# Nanobody design against an iron ABC transporter ATP-binding protein

The binder, a nanobody, covers a patch of loops and helices on an iron ABC transporter ATP-binding protein, where aromatic and aliphatic side chains lie among charged ones. Structures and effects on binding are all computed predictions, never measurements.

Target: MADVARDHIIRVSDLTVGFGERLILDKLSLDVRKGEILGFVGPSGAGKSVLMRTIIGLMPKRSGHIEVMGIDLGSADADMRRGIERRWGILFQQGALFSSLTVRQNIQFPIREYLDVSQRLLDEITFAKLSMVGLKPEAIDLYPSELSGGMIKRVGLARALALDPEIVFLDEPTAGLDPIGAANFDDLVRTLQRTLGLTVFMVTHDLDSLYTACDRIAVLGDGKVIAVGTINDMRASQHPWLKSYFHGKRGRAAAG

Starting binder: QVQLQESGGGLVQAGSSLRLACAATGSSVFFDLIGWYRQAPGKQRGMVAIIARYGGAIYADSVKGRFTISRDNAKNTVYLQMNSLKPEDTATYYCHAEKAPFEITSGGLYDYWGQGTQVTVSS

Computed backbone of the complex, before any changes:
Amino acid sequence: MADVARDHIIRVSDLTVGFGERLILDKLSLDVRKGEILGFVGPSGAGKSVLMRTIIGLMPKRSGHIEVMGIDLGSADADMRRGIERRWGILFQQGALFSSLTVRQNIQFPIREYLDVSQRLLDEITFAKLSMVGLKPEAIDLYPSELSGGMIKRVGLARALALDPEIVFLDEPTAGLDPIGAANFDDLVRTLQRTLGLTVFMVTHDLDSLYTACDRIAVLGDGKVIAVGTINDMRASQHPWLKSYFHGKRGRAAAG
Amino acid sequence: QVQLQESGGGLVQAGSSLRLACAATGSSVFFDLIGWYRQAPGKQRGMVAIIARYGGAIYADSVKGRFTISRDNAKNTVYLQMNSLKPEDTATYYCHAEKAPFEITSGGLYDYWGQGTQVTVSS
């Protein structure tokens, strides 16, 4: 008998985040199952990135509980938190590459922070990660200013994968890409998730990504998760925002 | 307002040592990446050494084994110990810092430069 309730890798319970009297998240609960791609969507300005930033420790919570890989982050000491951080990767919005570092150096950055390995091994890992994200080895010595938007996202993903993480957080990963580039990136994420057994938490408003890459979708509204389910569950919903989002002009295009 | 202030430059003989310091003031922003670049007259500005949050460091090939970068997070200061100086090390040395990746989403400038300190190595 399978224990589905014990397969979560992230659990958020009654999370409240705010600034002064303004609450952005208000007793929000959500779990992420091991090995799934969860798409997290909602209206512009609804706090999608606030949830992700709070989970990874970049924003303080007011109250509630966040558990990652069985560890309560609120009670984790510095060594325990550092141990968890090495087991996740993050693709921040717009790639967030260090402009002063080459592709090589950006991808090697997390490795240099956690491991003491030779430059030869660093380079071999870097070429492997470039290959995994579909970039040619000739890109390795380019700076971010010499890359297309699609290449920047792929380098950011390679960096996120540098330490062979169990969880990858993706913040608007297809934003700014043309439709073909976005579709290829979504296919890449799905392939990596299946091949490496990754858990993926994806913040997005890109309907095509929801159709092609996500196992489940969680919808943010009024500071809470107002719906969770498959793309078909979202399209069947009578909630006004879900109807507008999934059945509007963009929703009809993505379904077709 | 973030300010990067370099110190420790000067004129020295070849084979001597210098220690540069870069103090970051006027900001609560943590810089994940901070380091030193140098520019000789007629040359492009090039990386010398950079250091990350937990002490991971990258060095230019021309300075490996001679220069050591370190950071004191309590003083918000980065140091470059320059040993066995050569005339080729003569340049203006600039401190550079980049914001942590999560702050790049602000859409504005995400890196800062100091005004530079001159290092001159005579033969």
């Amino acid at each position: 008998m399978a224990d589905v309730a014990r397969d979560h890798i992230i659990r958020v319970s009654d999370l409240t985040v705010g600034f002064g009297e303004r609450l952005i998240l208000d007793k929000l609960s959500l779990d992420v199952r091991k090995g799934e791609i969860l798409g997290f969507v909602g209206p512009s300005g609804a706090g999608k990135s606030v949830l992700m930033r709070t989970i990874i420790g970049l924003m303080p919570k007011r109250s509630g509980h966040i558990e990652v890989m069985g560890i309560d982050l609120g009670s984790a000491d510095a060594d325990m938190r550092r141990g968890i951080e090495r087991r996740w990767g993050i693709l921040f919005q717009q790639g967030a590459l260090f402009s002063s570092l080459t592709v090589r150096q950006n991808i090697q950055f997390p490795i240099r922070e956690y491991l003491d390995v030779s430059q030869r091994l660093l380079d071999e890992i870097t070429f492997a990660k470039l290959s995994m994200v579909g970039l040619k080895p000739e890109a390795i010595d380019l700076y971010p200013s010499e890359l297309s938007g699609g290449m920047i996202k792929r380098v950011g993903l390679a960096r996120a994968l540098a330490l062979d993480p169990e969880i990858v957080f993706l913040d608007e990963p297809t934003a700014g890409l043309d439709p073909i580039g976005a579709a290829n990136f979504d296919d890449l994420v799905r392939t990596l998730q299946r091949t490496l057994g990754l858990t993926v938490f994806m913040v997005t408003h890109d309907l095509d990504s929801l159709y092609t890459a996500c196992d489940r979708i969680a919808v943010l509204g009024d500071g809470k998760v107002i719906a969770v389910g498959t793309i078909n569950d979202m399209r069947a919903s009578q909630h006004p925002w879900l109807k507008s989002y999934f059945h509007g002009k963009r929703g009809r295009a993505a379904a077709g | 307002q973030v300010q990067l202030q370099e110190s420790g430059g000067g004129l020295v003989q070849a084979g001597s040592s210098l220690r540069l310091a870069c103090a970051a003031t006027g900001s609560s922003v943590f810089f994940d990446l901070i380091g030193w670049y140098r520019q000789a007259p007629g040359k492009q500005r090039g990386m010398v050494a950079i250091i990350a949050r937990y002490g991971g460091a990258i060095y230019a090939d021309s300075v490996k084994g001679r220069f050591t970068i370190s950071r004191d997070n309590a003083k918000n200061t980065v140091y470059l110990q320059m040993n066995s100086l050569k005339p080729e090390d003569t340049a203006t040395y600039y401190c550079h810092a980049e914001k942590a990746p999560f702050e790049i989403t602000s859409g504005g400038l995400y890196d800062y430069w100091g005004q530079g300190t001159q290092v001159t190595v005579s033969s």

Numbering is sequential along each chain, with no antibody scheme. The starting binder is the first lead.

## Step 1: G55A+K99R+I104Q

Carrying G55A+K99R+I104Q, the nanobody is probably a weaker binder than the starting design. Beforehand, G55 in CDR2 grazes target E113, while in CDR3 K99 brushes target F98 and I104 has no lasting contact. The variant cannot be placed reliably, and no single substitution can be blamed.

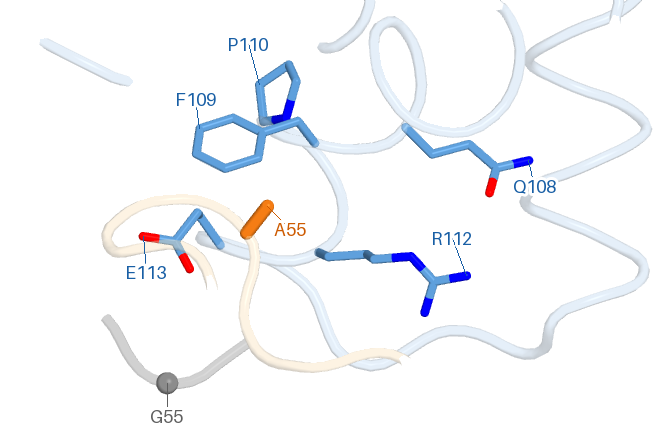
G55A laid onto the earlier pose near target F109, R112 and E113, with the old side chain gray, the new orange and target residues blue. The close-ups each come from a single predicted structure, whose polar contacts are dashed; some don't hold up in repeat predictions, and the text doesn't count them.

## Step 2: A52L

Under A52L, the interface is predicted to weaken. A52 in CDR2 rests against target F109 and E113. With leucine the pose becomes uncertain, which suggests little room for a larger side chain.

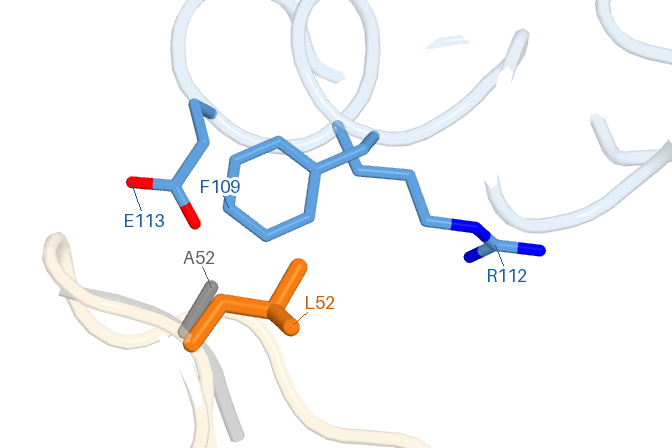
A52L beside target F109, R112 and E113.

## Step 3: F102Y+E103G+I104L

With F102Y+E103G+I104L in CDR3, the modelled complex appears more stable, and this becomes the current lead. Y102 keeps the phenylalanine's contacts with target L58 and F92 but loses its backbone hydrogen bond to target R53. G103 grazes target L58, where glutamate had no steady contact, and position 104 still has none.

The pose shifts. Binder R53 gains a salt bridge to target E113 and binder Y54 meets target F109 and R112, while two CDR2 backbone bonds to E113 disappear. The credit belongs to the three substitutions together.

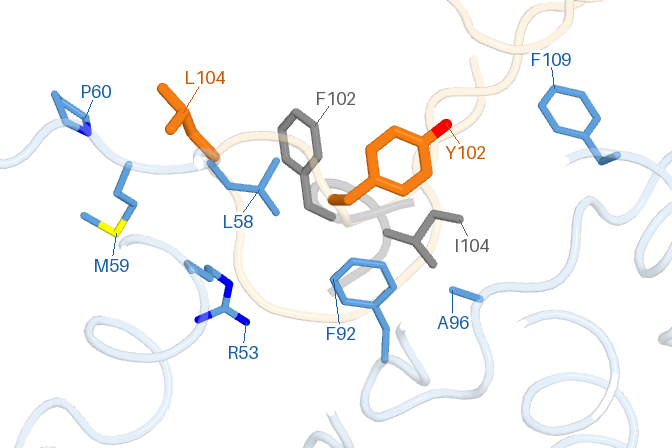
F102Y and I104L with target R53, L58, M59, P60 and F92.

## Step 4: Y54R

Y54R is predicted to loosen the binder's grip sharply. Y54 in CDR2 lies against target F109, R112 and E113, and the arginine variant finds no dependable pose. Although arginine could pair with a glutamate, the site seems to prefer the ring.

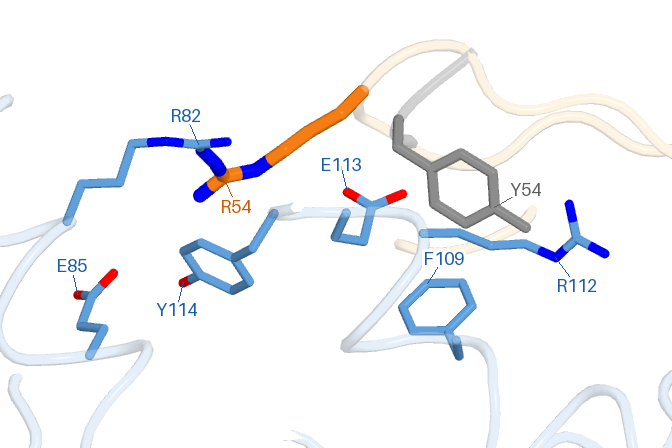
Y54R among target R82, E85, F109, R112, E113 and Y114.

## Step 5: T105D

For T105D, predicted binding is weakened relative to the current lead. T105 in CDR3 only skims target R53. An acid near arginine might seem attractive, but the variant has no reliable placement, and the contacts do not explain the loss.

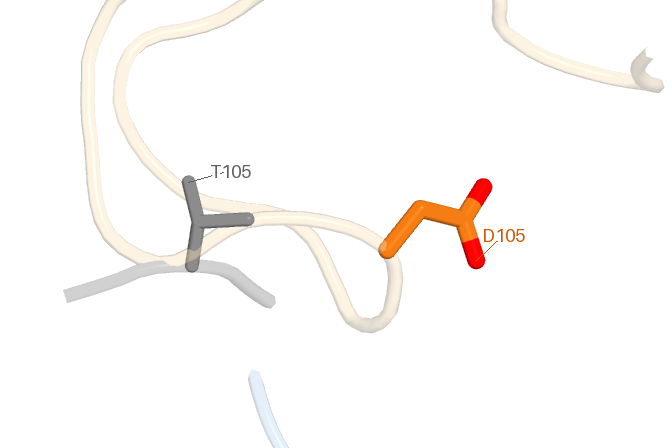
T105D laid onto the earlier pose, with no target residue near enough to draw.

## Step 6: D32S+G108K+L109I

Carrying D32S+G108K+L109I, the nanobody probably binds about as well as the current lead, which is retained. Position 32 in CDR1 keeps its contact with target F98, and position 108 in CDR3 stays unengaged. I109 reaches target A96 and L97 in addition to leucine's partner, F98. The pose shifts, however, parting binder A52 from target F109 and binder P101 from target F92, so gains and losses may cancel.

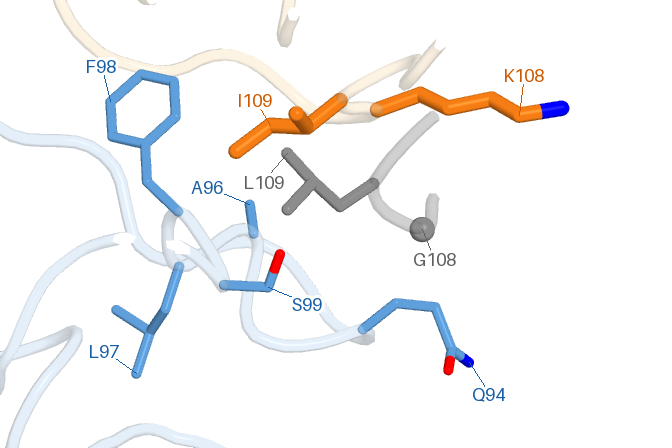
L109I and G108K near target Q94, A96, L97, F98 and S99.

## Step 7: L109S

Under L109S, the interface is expected to become weaker. Binder L109 leans on target F98, and serine leaves the pose unresolved. A small polar side chain presumably cannot cover that ring as leucine does.

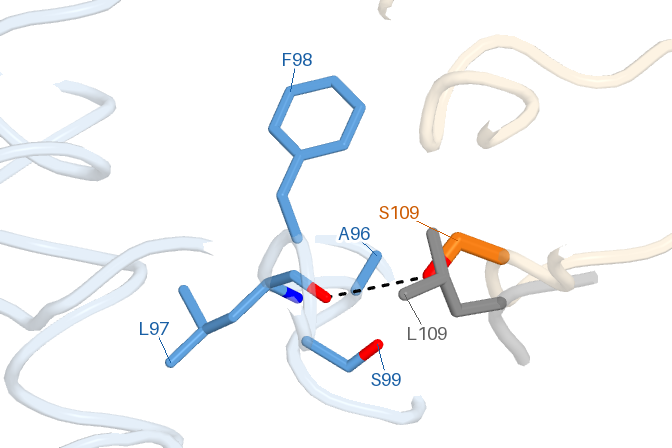
L109S beside target A96, L97, F98 and S99.

## Step 8: A100F

With A100F, the computed complex appears more stable, making this the current lead. Alanine at this CDR3 position touches only target F98, whereas phenylalanine also reaches F92, A96 and R159. The ring likely fills a largely hydrophobic hollow.

As the pose shifts, binder Y37, I50 and A52 gain contacts with target S100, L101 and E113, respectively. Binder R53 gives up its salt bridge, and binder Y54 leaves target F109 and R112.

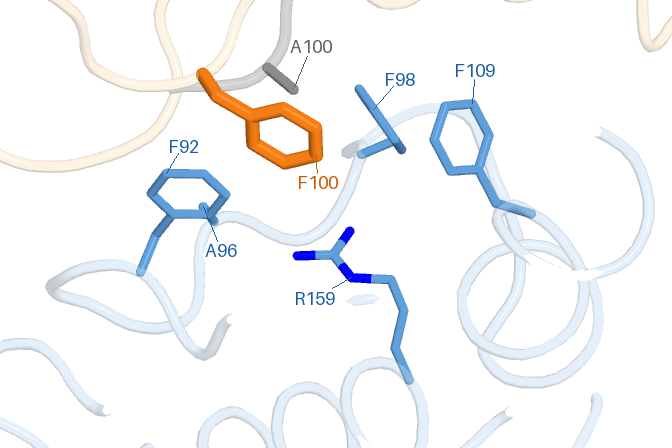
A100F among target F92, A96, F98, F109 and R159.

## Step 9: D32R

D32R loosens the modelled grip greatly. Binder D32 touches target F98, while arginine instead contacts target F109 and forms a salt bridge with E113. The pose moves, and E113 loses its contact with binder A52 and its hydrogen bonds to the backbone of binder R53 and Y54. The new ion pair seems to displace more valuable CDR2 interactions.

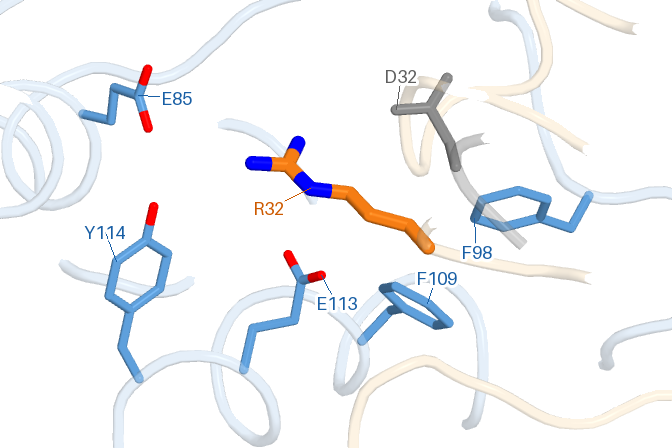
D32R with target E85, F98, F109, E113 and Y114.

## Step 10: L33V

L33V receives a prediction of weaker binding than the current lead. L33 in CDR1 spans target F98, L101 and F109, and the shorter valine misses L101. Backbone bonds from binder R53, Y54 and G56 to target E113 also vanish, so leucine's reach may help seat CDR2.

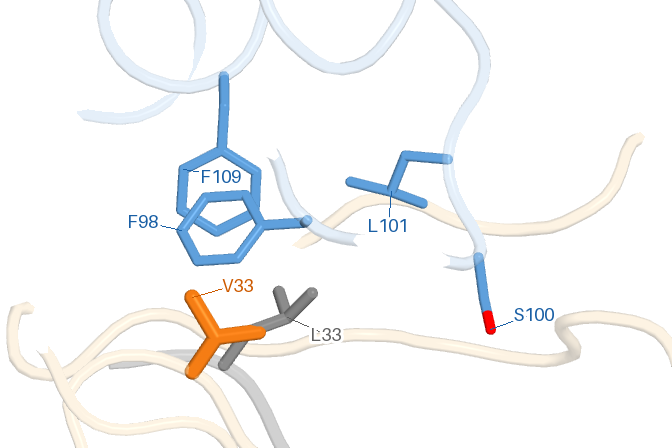
L33V facing target F98, S100, L101 and F109.

## Step 11: G108M

Carrying G108M, the nanobody is probably a weaker binder. In the current lead, the backbone of G108 hydrogen-bonds to target Q94, and methionine trades that bond for simple packing. The lost bond may be the cost, since the lysine tolerated in step 6 replaced a glycine that had no such bond.

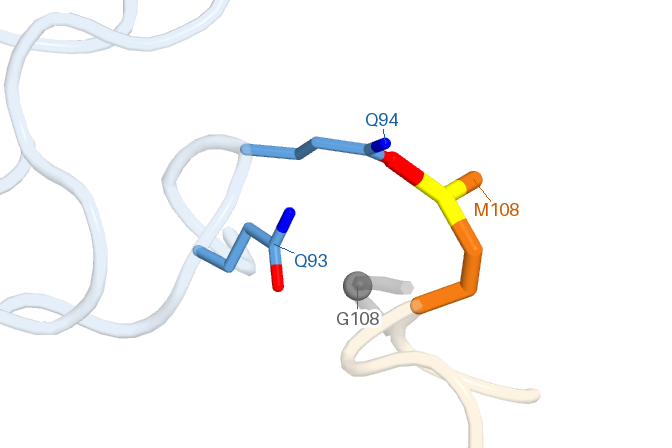
G108M beside target Q93 and Q94.

## Step 12: R53T+L104I+L109M

Under R53T+L104I+L109M, the predicted interface becomes weaker. Binder position 53 keeps its backbone bond to target E113. In the current lead, L104 contacts target F19 and M59, and L109 contacts target A96 and F98; neither replacement holds a steady contact. Binder G103 also loses its backbone bond to target R53. Reduced CDR3 packing is a plausible cause, though no substitution is isolated.

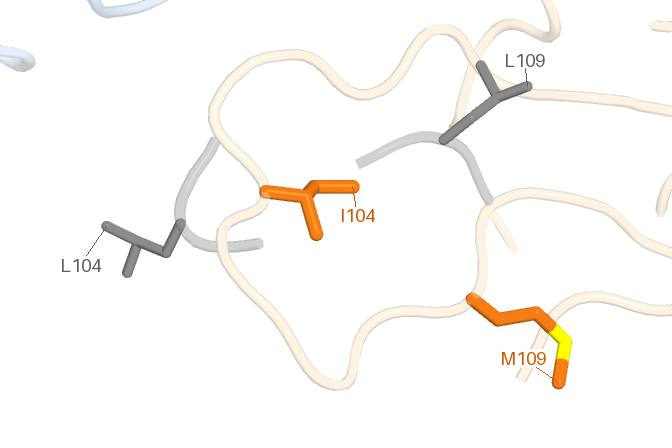
L104I and L109M, with the old binder laid onto the new pose and no target residue near enough to draw.

## Step 13: Y54R

With Y54R on the current lead, the modelled complex appears far less stable. Binder Y54 now nestles against target R82, E113 and Y114, with a hydrogen bond to E85 and a backbone bond to E113. Arginine again yields no trustworthy pose, suggesting that the tyrosine matters in both surroundings.

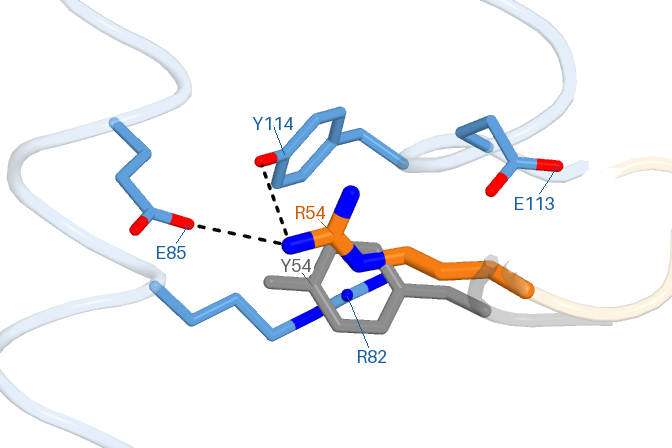
Y54R among target R82, E85, E113 and Y114.

## Step 14: T105D

Applied to the current lead, T105D tightens the predicted grip and is carried forward. Both threonine and aspartate hydrogen-bond to target R53 through their backbone, and binder Y102 gains contacts with target M59 and P60. The same substitution fared worse in step 5, when position 105 only skimmed that arginine. The negative charge may help only once the loop is seated there, although no salt bridge is seen.

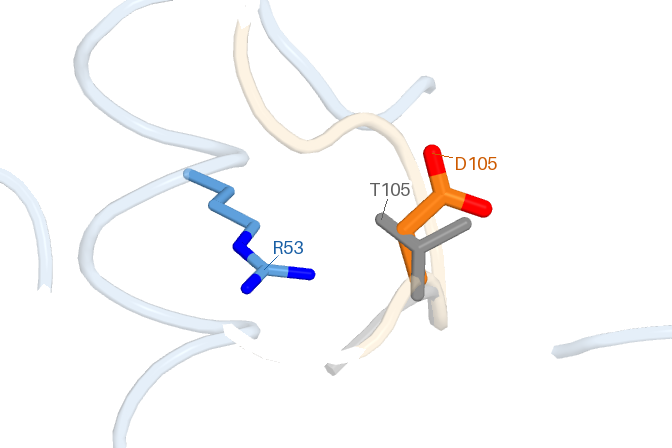
T105D beside target R53.

## Step 15: G107T

For G107T, computed binding falls far below that of the current lead. G107 in CDR3 lightly touches target R53, Q93 and Q94, and threonine keeps only the glutamines. Binder Y102 loses target M59 and P60, and binder G103 loses its backbone-to-backbone bond with target L58. Glycine probably permits a loop shape that branched threonine disturbs.

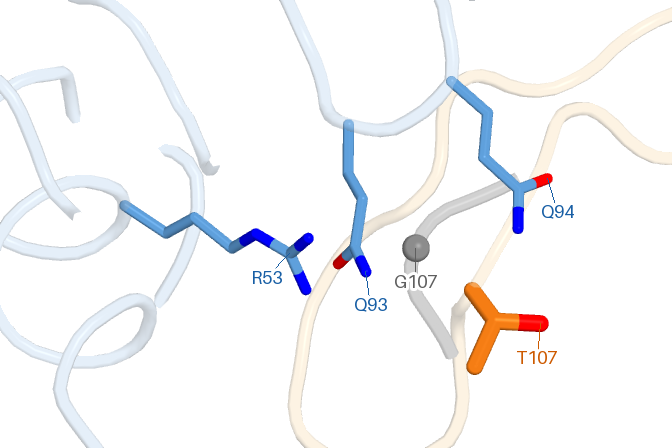
G107T near target R53, Q93 and Q94.

## What the target wants from a binder

The best design comes from step 14 and carries A100F+F102Y+E103G+I104L+T105D. It is predicted to bind far better than the starting design, with moderate confidence in the modelled interface.

Final binder: QVQLQESGGGLVQAGSSLRLACAATGSSVFFDLIGWYRQAPGKQRGMVAIIARYGGAIYADSVKGRFTISRDNAKNTVYLQMNSLKPEDTATYYCHAEKFPYGLDSGGLYDYWGQGTQVTVSS

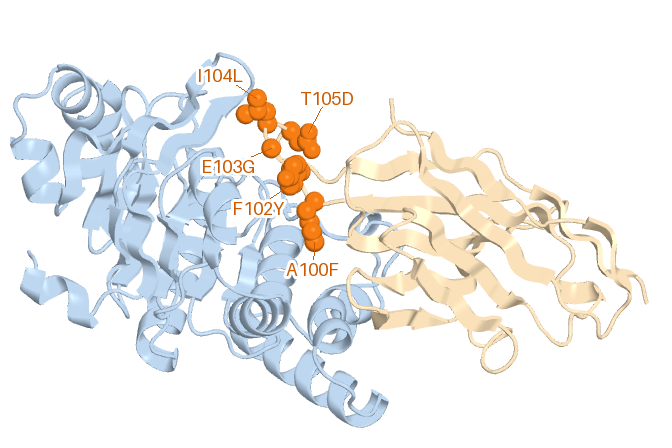
The final complex, with the target pale blue, the binder pale orange and side chains that differ from the start as orange spheres.

The predictions favor hydrophobic cover around target F98. Binder F100 supplies a large ring, L33 reaches across to target L101 and F109, and L109 adds a branched aliphatic side chain. Further along CDR3, Y102 lies against target L58, M59 and P60, and L104 against target F19 and I24. Binder G103 and D105 bond to target R53 through their backbone, with aspartate favored only in the later pose.

In CDR2, the predictions favor a small residue at 52, tyrosine at 54, and an undisturbed backbone from 53 to 56 bonding to target E113. They also favor keeping glycine at binder positions 107 and 108 in the final loop. They argue against shrinking binder L33 or L109, and against arginine at binder position 32 or 54, however inviting the nearby glutamates look.